Target, Nucleotidyltransferase domain-containing protein from Chloroflexota: MSKATTAALQEVKQALIDLYGVRFNQLVLYGSYARGAATAASDVDLMVVLNDDVNPATEIERLNSTVSDICLRHDLLISTFPVSLVWFEQQRSPLFLNIRREGVPL
Starting design, an antibody Fv with each chain numbered sequentially: VH: QVQLKQSGPGLVQPSQSLSITCTVSGFSLTDSSVHWVRQSPGKGLEWLGVIWGSGSTRYNTPFTSRLSINKDNSKSQVFFKMNSLQSNDTAIYYCARPPDSGSDAFAYWGQGTLVTVSA VL: DILLTQSPVILSVSPGERVSFSCRASQSIKKNLHWYQQRTNGSPRLLIKYASTLEDGIPSRFSGSGSGTDFTLSINSVESEDIADYYCQQALAFPMTFGAGTKLELK

Structure prediction before any mutation:
Amino acid sequence: MSKATTAALQEVKQALIDLYGVRFNQLVLYGSYARGAATAASDVDLMVVLNDDVNPATEIERLNSTVSDICLRHDLLISTFPVSLVWFEQQRSPLFLNIRREGVPL
Amino acid sequence: QVQLKQSGPGLVQPSQSLSITCTVSGFSLTDSSVHWVRQSPGKGLEWLGVIWGSGSTRYNTPFTSRLSINKDNSKSQVFFKMNSLQSNDTAIYYCARPPDSGSDAFAYWGQGTLVTVSA
Amino acid sequence: DILLTQSPVILSVSPGERVSFSCRASQSIKKNLHWYQQRTNGSPRLLIKYASTLEDGIPSRFSGSGSGTDFTLSINSVESEDIADYYCQQALAFPMTFGAGTKLELK
């Protein structure tokens, strides 16, 4: 992963810390970027882990303008998936199992 | 309808332990955090700690050695225990929960438990 | 720890007046500030989330503004039921902290 991409993702992390405060648990990179298989057309897949309950539609609406601004400034495609810490730790679907195995905390 | 109801003692001897039970209704303890806040004349409102839906906890630094928060999800109960009480621990103790819309504010509060530590 | 300083300590007003409460943070907390009302013998009641978002069920005469270090709670026309203590709370960083409060009383 390039130095420029790494810097952009740290900017996303800081913006989410500012937005969510103590609700923010962690930001996890998953998907093709986490596996080292990303191409120029690949999305950067980010899981936004929050300490409390999460309504995904509400949280996507809340974070969308902040993330979109960073995408435009850095010419990146970033996809966010807000989840609760409970789901992140305990959900047993294939997606969450893969993230727990392959995900990269940022 | 979300409610938090507190029980526990009113008078505690110095160096003794405080135990308060917060019994919740209208939501599942697996789905929301419960926080503890006390209010005293000397220090006002003071955040003490939290237990999250997962069972993970975090305590305010001065209390880490003597505060324990636990829960029983099946009984809808959160247990607050603080050891080694002194006179400056005299306060009203509250359990509190965030709003349904996802926040770190406190929308729902217990009625409070007045704890007096005798000299 | 992030210190919140509320001023003034006491506000004395007549019904129908506009009143404003100040909360100043010792460092930027962005919009991570909440406001509470506490009536005598009551538990705190959440009024405003994230500096400016009105909590469901709170009358529209209450409003909040500010960002960074300086925050304001306003009541545009005080009613007798608004007599209470008012507290701000930051939630940017653990430990979450509260201001010392401002008492609103009638003249």

Every structure and binding effect described here is computed from structural models; none has been measured.

## Candidate 1: heavy-chain G102N

The edit falls in CDR-H3. In the starting design, which is the first incumbent, the backbone of heavy-chain Gly102 hydrogen-bonds to the target's Arg23.

Once G102N is in the sequence, affinity is predicted to be lower. Asn102 merely skims Arg23, Thr58, Glu59 and Arg62, and the backbone hydrogen bond is gone. Losing that polar contact is the likely cost, with nothing firm in the new side chain's surroundings to repay it. The incumbent stays.

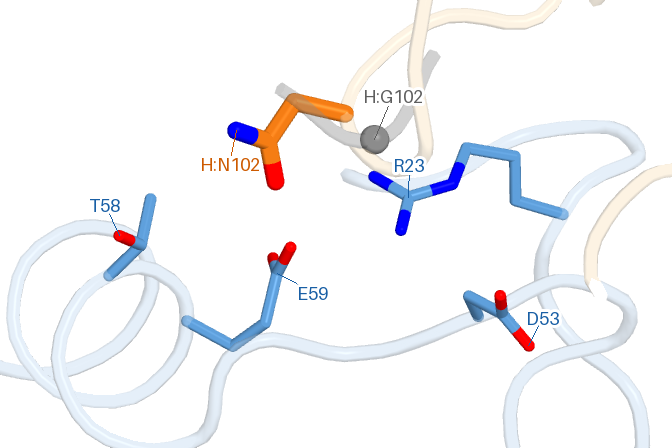
Heavy-chain G102N, with the old side chain in gray, the new one in orange and target residues Arg23, Asp53, Thr58 and Glu59 in blue. Each close-up shows one of several predicted models, with close polar atoms joined by dashes; only those that persist from model to model count as bonds in the text.

## Candidate 2: heavy-chain S54P/D104N

Two heavy-chain edits arrive together. Ser54, in CDR-H2, lightly touches the target's Leu85, Val86 and Glu89. Asp104, in CDR-H3, rests against Val22 and Arg23.

Swapping in S54P/D104N is predicted to leave the binder a weaker binder of the target. The modelled pose shifts. Pro54 now sits against Asp52, Asp53 and Val86, while the Asn104 side chain hydrogen-bonds to the backbone of Tyr20 and still contacts Val22. Heavy-chain Trp52 reaches Asp52 and light-chain Leu92 reaches Ile17. Against these gains, heavy-chain Ser33 loses its hydrogen bond to Asp52 and Gly102 loses its own to Arg23. Those two losses may outweigh the new contacts, but the edits' separate effects are unknown. The incumbent stays.

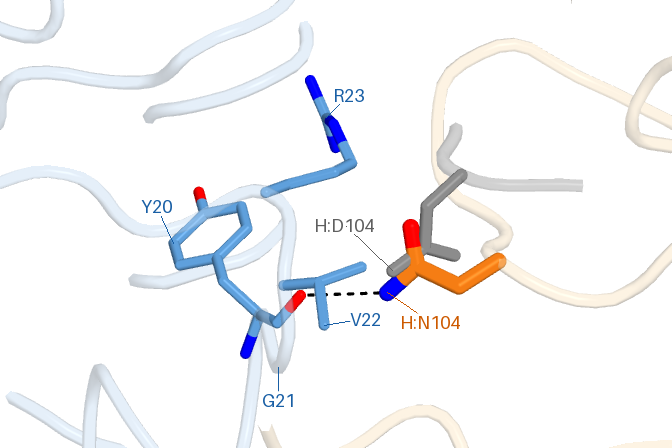
Heavy-chain D104N beside target residues Tyr20, Gly21, Val22 and Arg23.

## Candidate 3: heavy-chain D31S

Heavy-chain Asp31, in CDR-H1, lies close to the target's Asp53, so two negative charges face each other. The edit puts a small, neutral serine there.

Against the incumbent, the D31S variant is predicted to roughly tie on affinity. Ser31 has only slight contact with Asp53. Removing like-charge repulsion might be expected to help, so the tie suggests that the repulsion costs little here. The incumbent keeps Asp31.

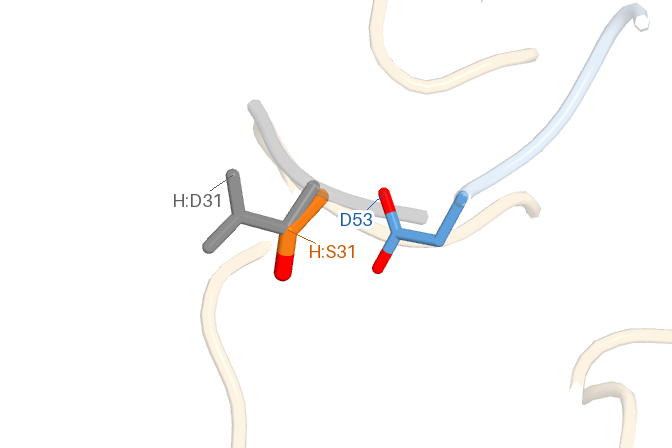
Heavy-chain D31S near target residue Asp53.

## Candidate 4: heavy-chain P98Y/light-chain L92G

Heavy-chain Pro98, in CDR-H3, has a glancing contact with the target's Asp52. Light-chain Leu92, in CDR-L3, pairs with Val22 through a backbone-to-backbone hydrogen bond.

Once P98Y/L92G is in the sequence, affinity is predicted to be lower. Tyr98 settles against Val22, and neighboring Pro99 gains contact with Asp52. Gly92, however, only brushes Gly21 and Val22, without the backbone hydrogen bond. In the heavy chain, Gly102 loses its hydrogen bond to Arg23 and Asp104 its contact with Val22. The lost hydrogen bonds are a plausible cause, though the pair cannot be untangled. The incumbent stays.

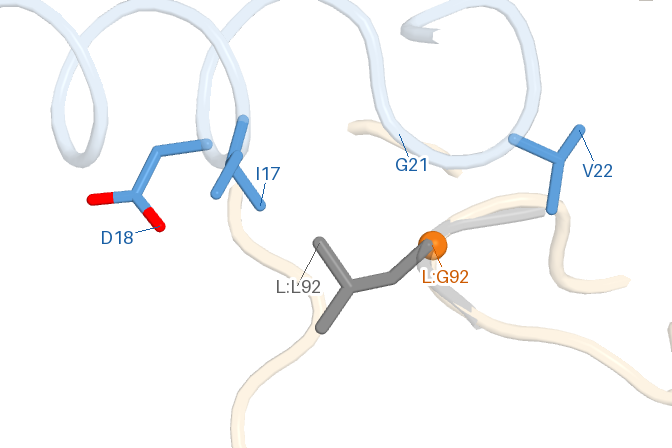
Light-chain L92G, with target residues Ile17, Asp18, Gly21 and Val22.

## Candidate 5: light-chain L92Y

The edit returns to light-chain Leu92, whose listed contact is the backbone hydrogen bond with the target's Val22. Tyrosine brings an aromatic ring and a hydroxyl.

Swapping in L92Y is predicted to leave the binder a stronger binder of the target. Tyr92 keeps the backbone pairing, rests against Ile17 and hydrogen-bonds to Asp18. Elsewhere, heavy-chain Ser54 gains contact with Val86, while Asp104 gives up Arg23. A side chain both aromatic and polar probably suits this spot, where a hydrophobic residue and an acidic one lie within reach. L92Y is carried forward, and this candidate becomes the incumbent.

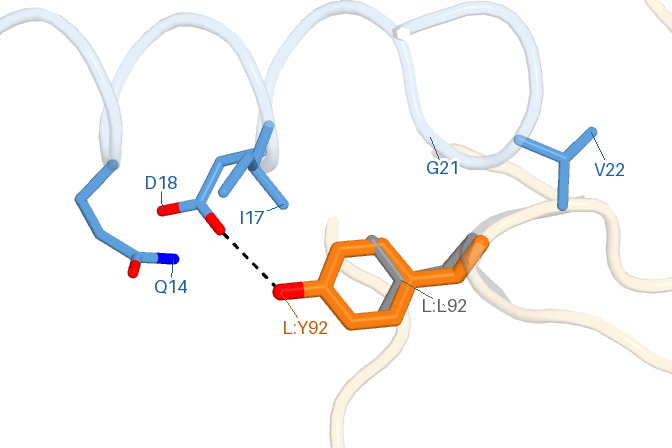
Light-chain L92Y, with target residues Gln14, Ile17, Asp18, Gly21 and Val22.

## Candidate 6: heavy-chain W52F

Heavy-chain Trp52, in CDR-H2, lies against the target's Asn51. The edit exchanges one aromatic side chain for a smaller one.

Against the incumbent, the W52F variant is predicted to come out about level on affinity. Phe52 also lies against Asn51, so the main contact survives. The likely reading is that a smaller aromatic ring is enough for this contact. The incumbent keeps Trp52.

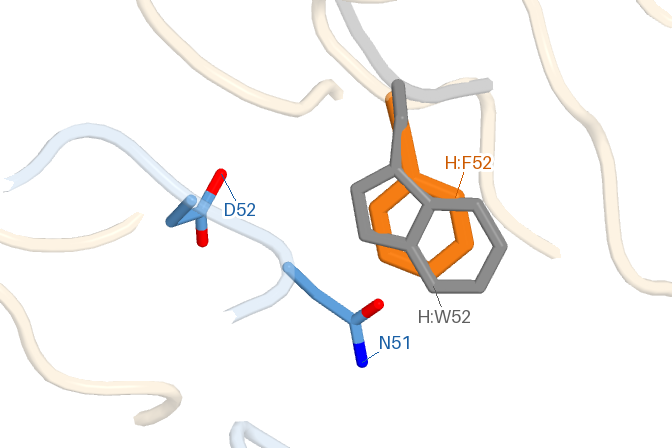
Heavy-chain W52F beside target residues Asn51 and Asp52.

## Candidate 7: light-chain Y92V

Light-chain Tyr92 touches the target's Ile17, hydrogen-bonds to Asp18 and pairs with Val22 through the backbone. Valine is smaller and has no polar group in its side chain.

Once Y92V is in the sequence, affinity is predicted to be much lower. Val92 makes only faint contact with Gly21 and Val22. The side chain of light-chain Asn32 also loses its hydrogen bond to the backbone of Asp18. Losing the ring and hydroxyl together probably accounts for much of the drop. The incumbent stays.

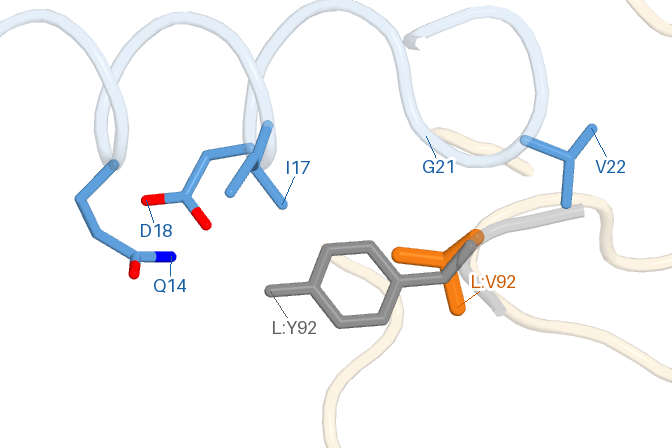
Light-chain Y92V, with target residues Gln14, Ile17, Asp18, Gly21 and Val22.

## Candidate 8: heavy-chain D31S/light-chain N32F

Heavy-chain Asp31 has slight contact with the target's Asp53. Light-chain Asn32, in CDR-L1, uses its side chain to hydrogen-bond to the backbone of Asp18.

Swapping in D31S/N32F is predicted to leave the binder a stronger binder of the target. Ser31 still grazes Asp53. Phe32 gives up the hydrogen bond but covers Asp18, Leu19, Tyr20 and Gly21. Heavy-chain Ser56 gains a hydrogen bond to Glu89 and light-chain Tyr92 one to Gln14, while heavy-chain Ser33 loses its bond to Asp52. The broad aromatic contact may drive the gain. D31S alone was about neutral in an earlier background, which fits that reading without proving it. Both edits are carried forward in the new incumbent.

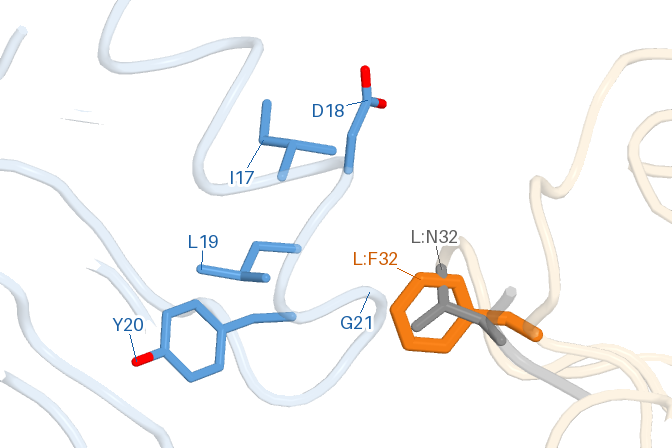
Light-chain N32F, with target residues Ile17, Asp18, Leu19, Tyr20 and Gly21.

## Candidate 9: light-chain A91S

Light-chain Ala91, in CDR-L3, forms a backbone-to-backbone hydrogen bond with the target's Val22. The edit adds a hydroxyl to a small side chain.

Against the incumbent, the A91S variant is predicted to tie, or nearly so, on affinity. Ser91 preserves the same backbone bond and shows no new contact. Since the backbone does the work, this small side-chain change probably matters little. The incumbent keeps Ala91.

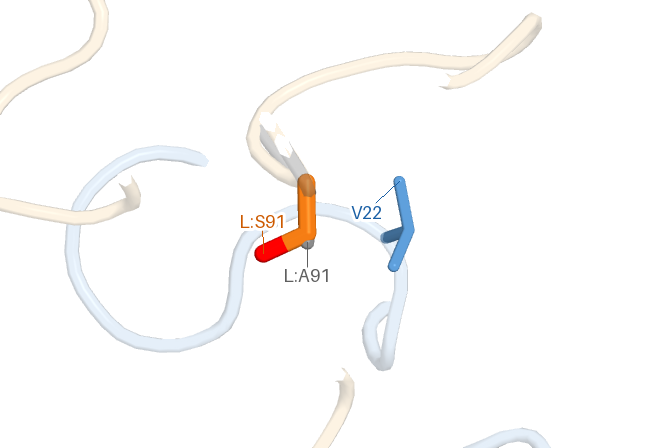
Light-chain A91S beside target residue Val22.

## Candidate 10: heavy-chain G53F/D104L

Heavy-chain Gly53, in CDR-H2, just reaches the target's Val86. Asp104, in CDR-H3, lies against Val22. Both edits install larger hydrophobic side chains.

Once G53F/D104L is in the sequence, affinity is predicted to be much lower. Yet Phe53 gains contact with Asp52, Asp53 and Val86, Leu104 stays against Val22, and heavy-chain Ser101 meets Asp52. The contacts alone do not explain the drop. One possibility is that a hydrophobic ring sits poorly beside two acidic residues, but the edits are not separated. The incumbent stays.

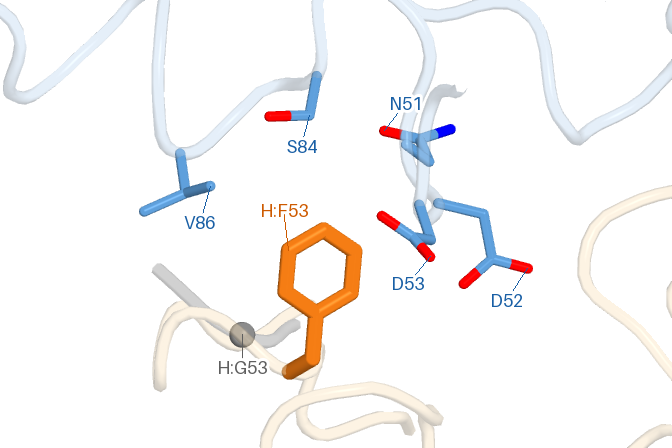
Heavy-chain G53F, with target residues Asn51, Asp52, Asp53, Ser84 and Val86.

## Candidate 11: heavy-chain S56H/light-chain A93F

Heavy-chain Ser56, in CDR-H2, hydrogen-bonds to the target's Glu89. Light-chain Ala93, in CDR-L3, has a slight contact with Val22.

Swapping in S56H/A93F is predicted to leave the binder a weaker binder of the target. His56 keeps the hydrogen bond to Glu89 and adds contact with Leu85 and Val86. Phe93 lies against Ile17, and heavy-chain Trp52 gains Asp52. These contacts look richer, so they offer no explanation for the loss, nor do they show which edit is responsible. The incumbent stays.

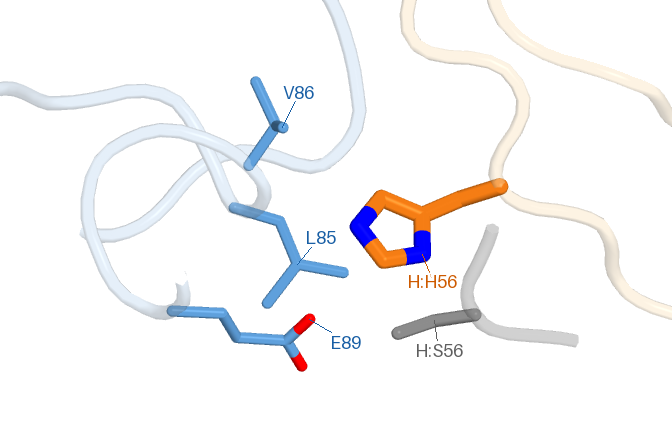
Heavy-chain S56H, with target residues Leu85, Val86 and Glu89.

## Candidate 12: heavy-chain W52Y/light-chain Y92R

In the incumbent, heavy-chain Trp52 rests against the target's Asn51 and Leu85. Light-chain Tyr92 hydrogen-bonds to Gln14 and Asp18, touches Ile17 and pairs with Val22 through the backbone.

Against the incumbent, the W52Y/Y92R variant is predicted to lose heavily on affinity. Tyr52 retains Asn51 but not Leu85. Arg92 forms a salt bridge with Asp18, and the other contacts at position 92 disappear. One charge pairing probably cannot replace that mixed set, although W52Y may contribute to the loss. The incumbent stays.

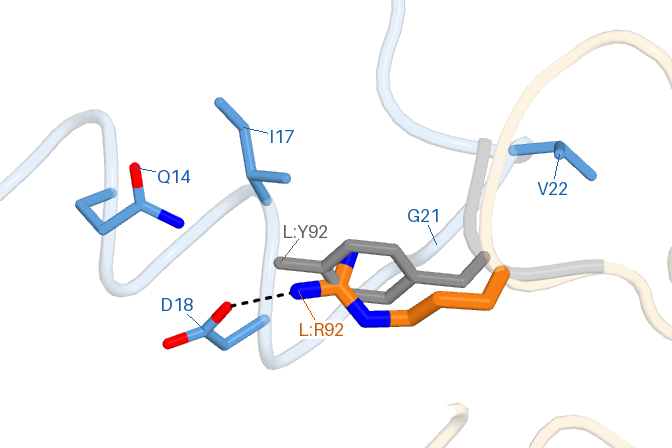
Light-chain Y92R, with target residues Gln14, Ile17, Asp18, Gly21 and Val22.

## Candidate 13: heavy-chain S54V

Heavy-chain Ser54 touches the target's Val86 and hydrogen-bonds to Glu89. Valine can offer the first kind of contact but not, through its side chain, the second.

Once S54V is in the sequence, affinity is predicted to be about unchanged. Val54 stays against Val86, and heavy-chain Trp52 gains Asp52. The hydrogen bonds from positions 54 and 56 to Glu89 both vanish. Hydrophobic contact with Val86 may offset their loss. The incumbent keeps Ser54.

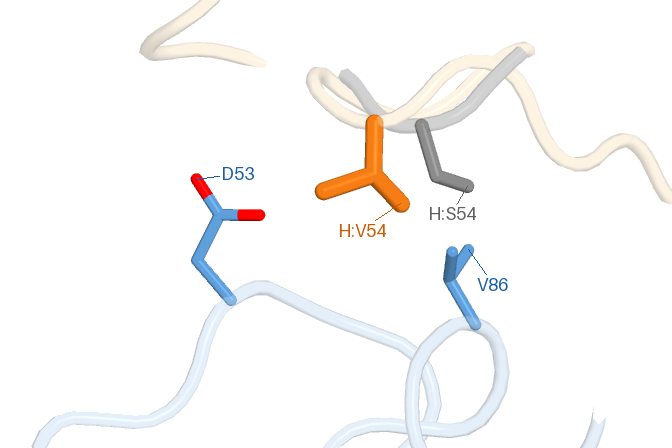
Heavy-chain S54V near target residues Asp53 and Val86, with the old binder laid onto the new pose.

## Candidate 14: heavy-chain W52Y/light-chain Y92F

Heavy-chain Trp52 again starts against the target's Asn51 and Leu85. Light-chain Tyr92 starts with its hydrogen bonds to Gln14 and Asp18, its contact with Ile17 and its backbone bond with Val22. Y92F removes only the hydroxyl from that side chain.

Swapping in W52Y/Y92F is predicted to leave the binder a weaker binder of the target. Phe92 keeps Ile17 and the backbone bond but loses both side-chain hydrogen bonds. Tyr52 touches Asn51 and Asp52, no longer Leu85. The missing hydroxyl is a likely contributor, but W52Y could share the blame. The incumbent stays.

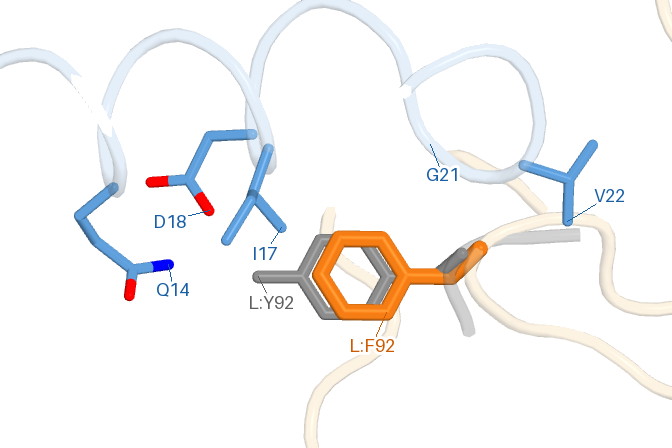
Light-chain Y92F, with target residues Gln14, Ile17, Asp18, Gly21 and Val22.

## Candidate 15: heavy-chain S32Y

Heavy-chain Ser32, in CDR-H1, has no lasting contact with the target. The edit substitutes a much larger aromatic residue.

Against the incumbent, the S32Y variant is predicted to finish roughly even on affinity. Tyr32 makes no lasting contact either. Elsewhere in the heavy chain, Trp52 gains Asp52 and Ser56 loses its hydrogen bond to Glu89. The position probably lies too far from the target for its side chain to matter much. The incumbent keeps Ser32.

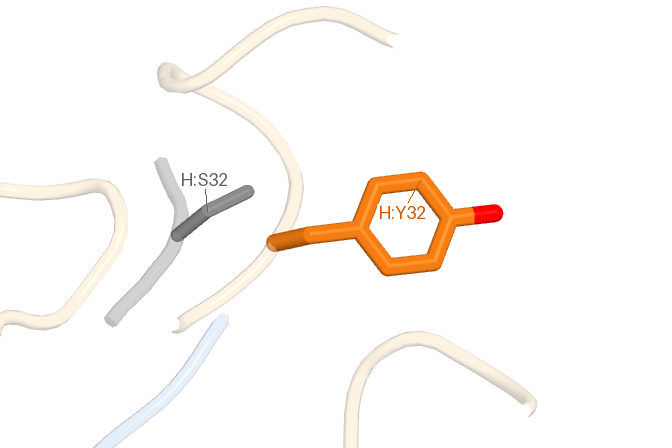
Heavy-chain S32Y, with no target residue close enough to be drawn.

## Candidate 16: heavy-chain G53F/light-chain F32Q

Heavy-chain Gly53 has a faint contact with the target's Val86. Light-chain Phe32 covers Asp18, Leu19, Tyr20 and Gly21.

Once G53F/F32Q is in the sequence, affinity is predicted to be much lower. Phe53 lies against Asp52, Asp53 and Val86. Gln32 keeps contact with Gly21, and its side chain hydrogen-bonds to the backbone of Leu19. Light-chain Tyr92 gains contact with Asp18 but loses its backbone bond with Val22, and heavy-chain Ser56 loses Glu89. Reduced aromatic coverage at position 32 may contribute, but G53F is present too. The incumbent stays.

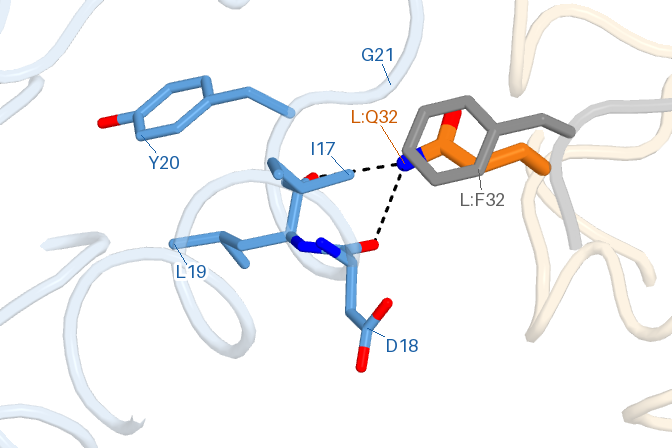
Light-chain F32Q, with target residues Ile17, Asp18, Leu19, Tyr20 and Gly21.

## The final design

The overall best is Candidate 8, which carries light-chain L92Y and N32F and heavy-chain D31S. It is predicted to bind better than the starting design, with moderate confidence in its modelled interface.

Final design: VH: QVQLKQSGPGLVQPSQSLSITCTVSGFSLTSSSVHWVRQSPGKGLEWLGVIWGSGSTRYNTPFTSRLSINKDNSKSQVFFKMNSLQSNDTAIYYCARPPDSGSDAFAYWGQGTLVTVSA VL: DILLTQSPVILSVSPGERVSFSCRASQSIKKFLHWYQQRTNGSPRLLIKYASTLEDGIPSRFSGSGSGTDFTLSINSVESEDIADYYCQQAYAFPMTFGAGTKLELK

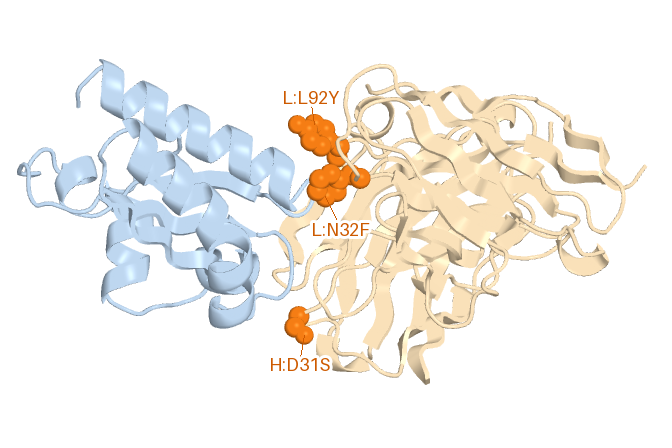
The whole final complex, with the target in pale blue, the binder in pale orange and the side chains that differ from the start as orange spheres.

## What this target wants from a binder

The predictions favor a light chain centered on the target's Ile17 to Val22 stretch. Position 92 has the clearest preference: tyrosine, which combines an aromatic ring, a hydroxyl and a backbone bond to Val22. Leucine and valine are each predicted to be weaker there on their own. Glycine, arginine and phenylalanine appear only in weaker pairs. At light-chain position 32, a broad aromatic side chain looks favorable, though phenylalanine was never tested alone.

Several light-chain contacts remain untested: Lys30 with its salt bridge to Asp18, and Phe94 and Met96 against Val22. They are reasonable to keep, but their value is unproven.

In the heavy chain, the predictions favor keeping Gly102, whose backbone bonds to Arg23. An aromatic residue at position 52 suits Asn51. Phenylalanine matched tryptophan there, while tyrosine appeared only in weaker pairs. Phenylalanine at position 53 is best avoided for now, since both pairs containing it fell sharply, though neither isolates it. Replacing Asp104 also lacks support, with the same caveat.

Other positions seem tolerant: serine at heavy-chain 31 or light-chain 91, valine at heavy-chain 54 and tyrosine at heavy-chain 32 change little by themselves. The broader lesson is that more contacts do not guarantee a better prediction. Side chains need to match the charge and polarity of their surroundings while preserving the backbone bonds already in place.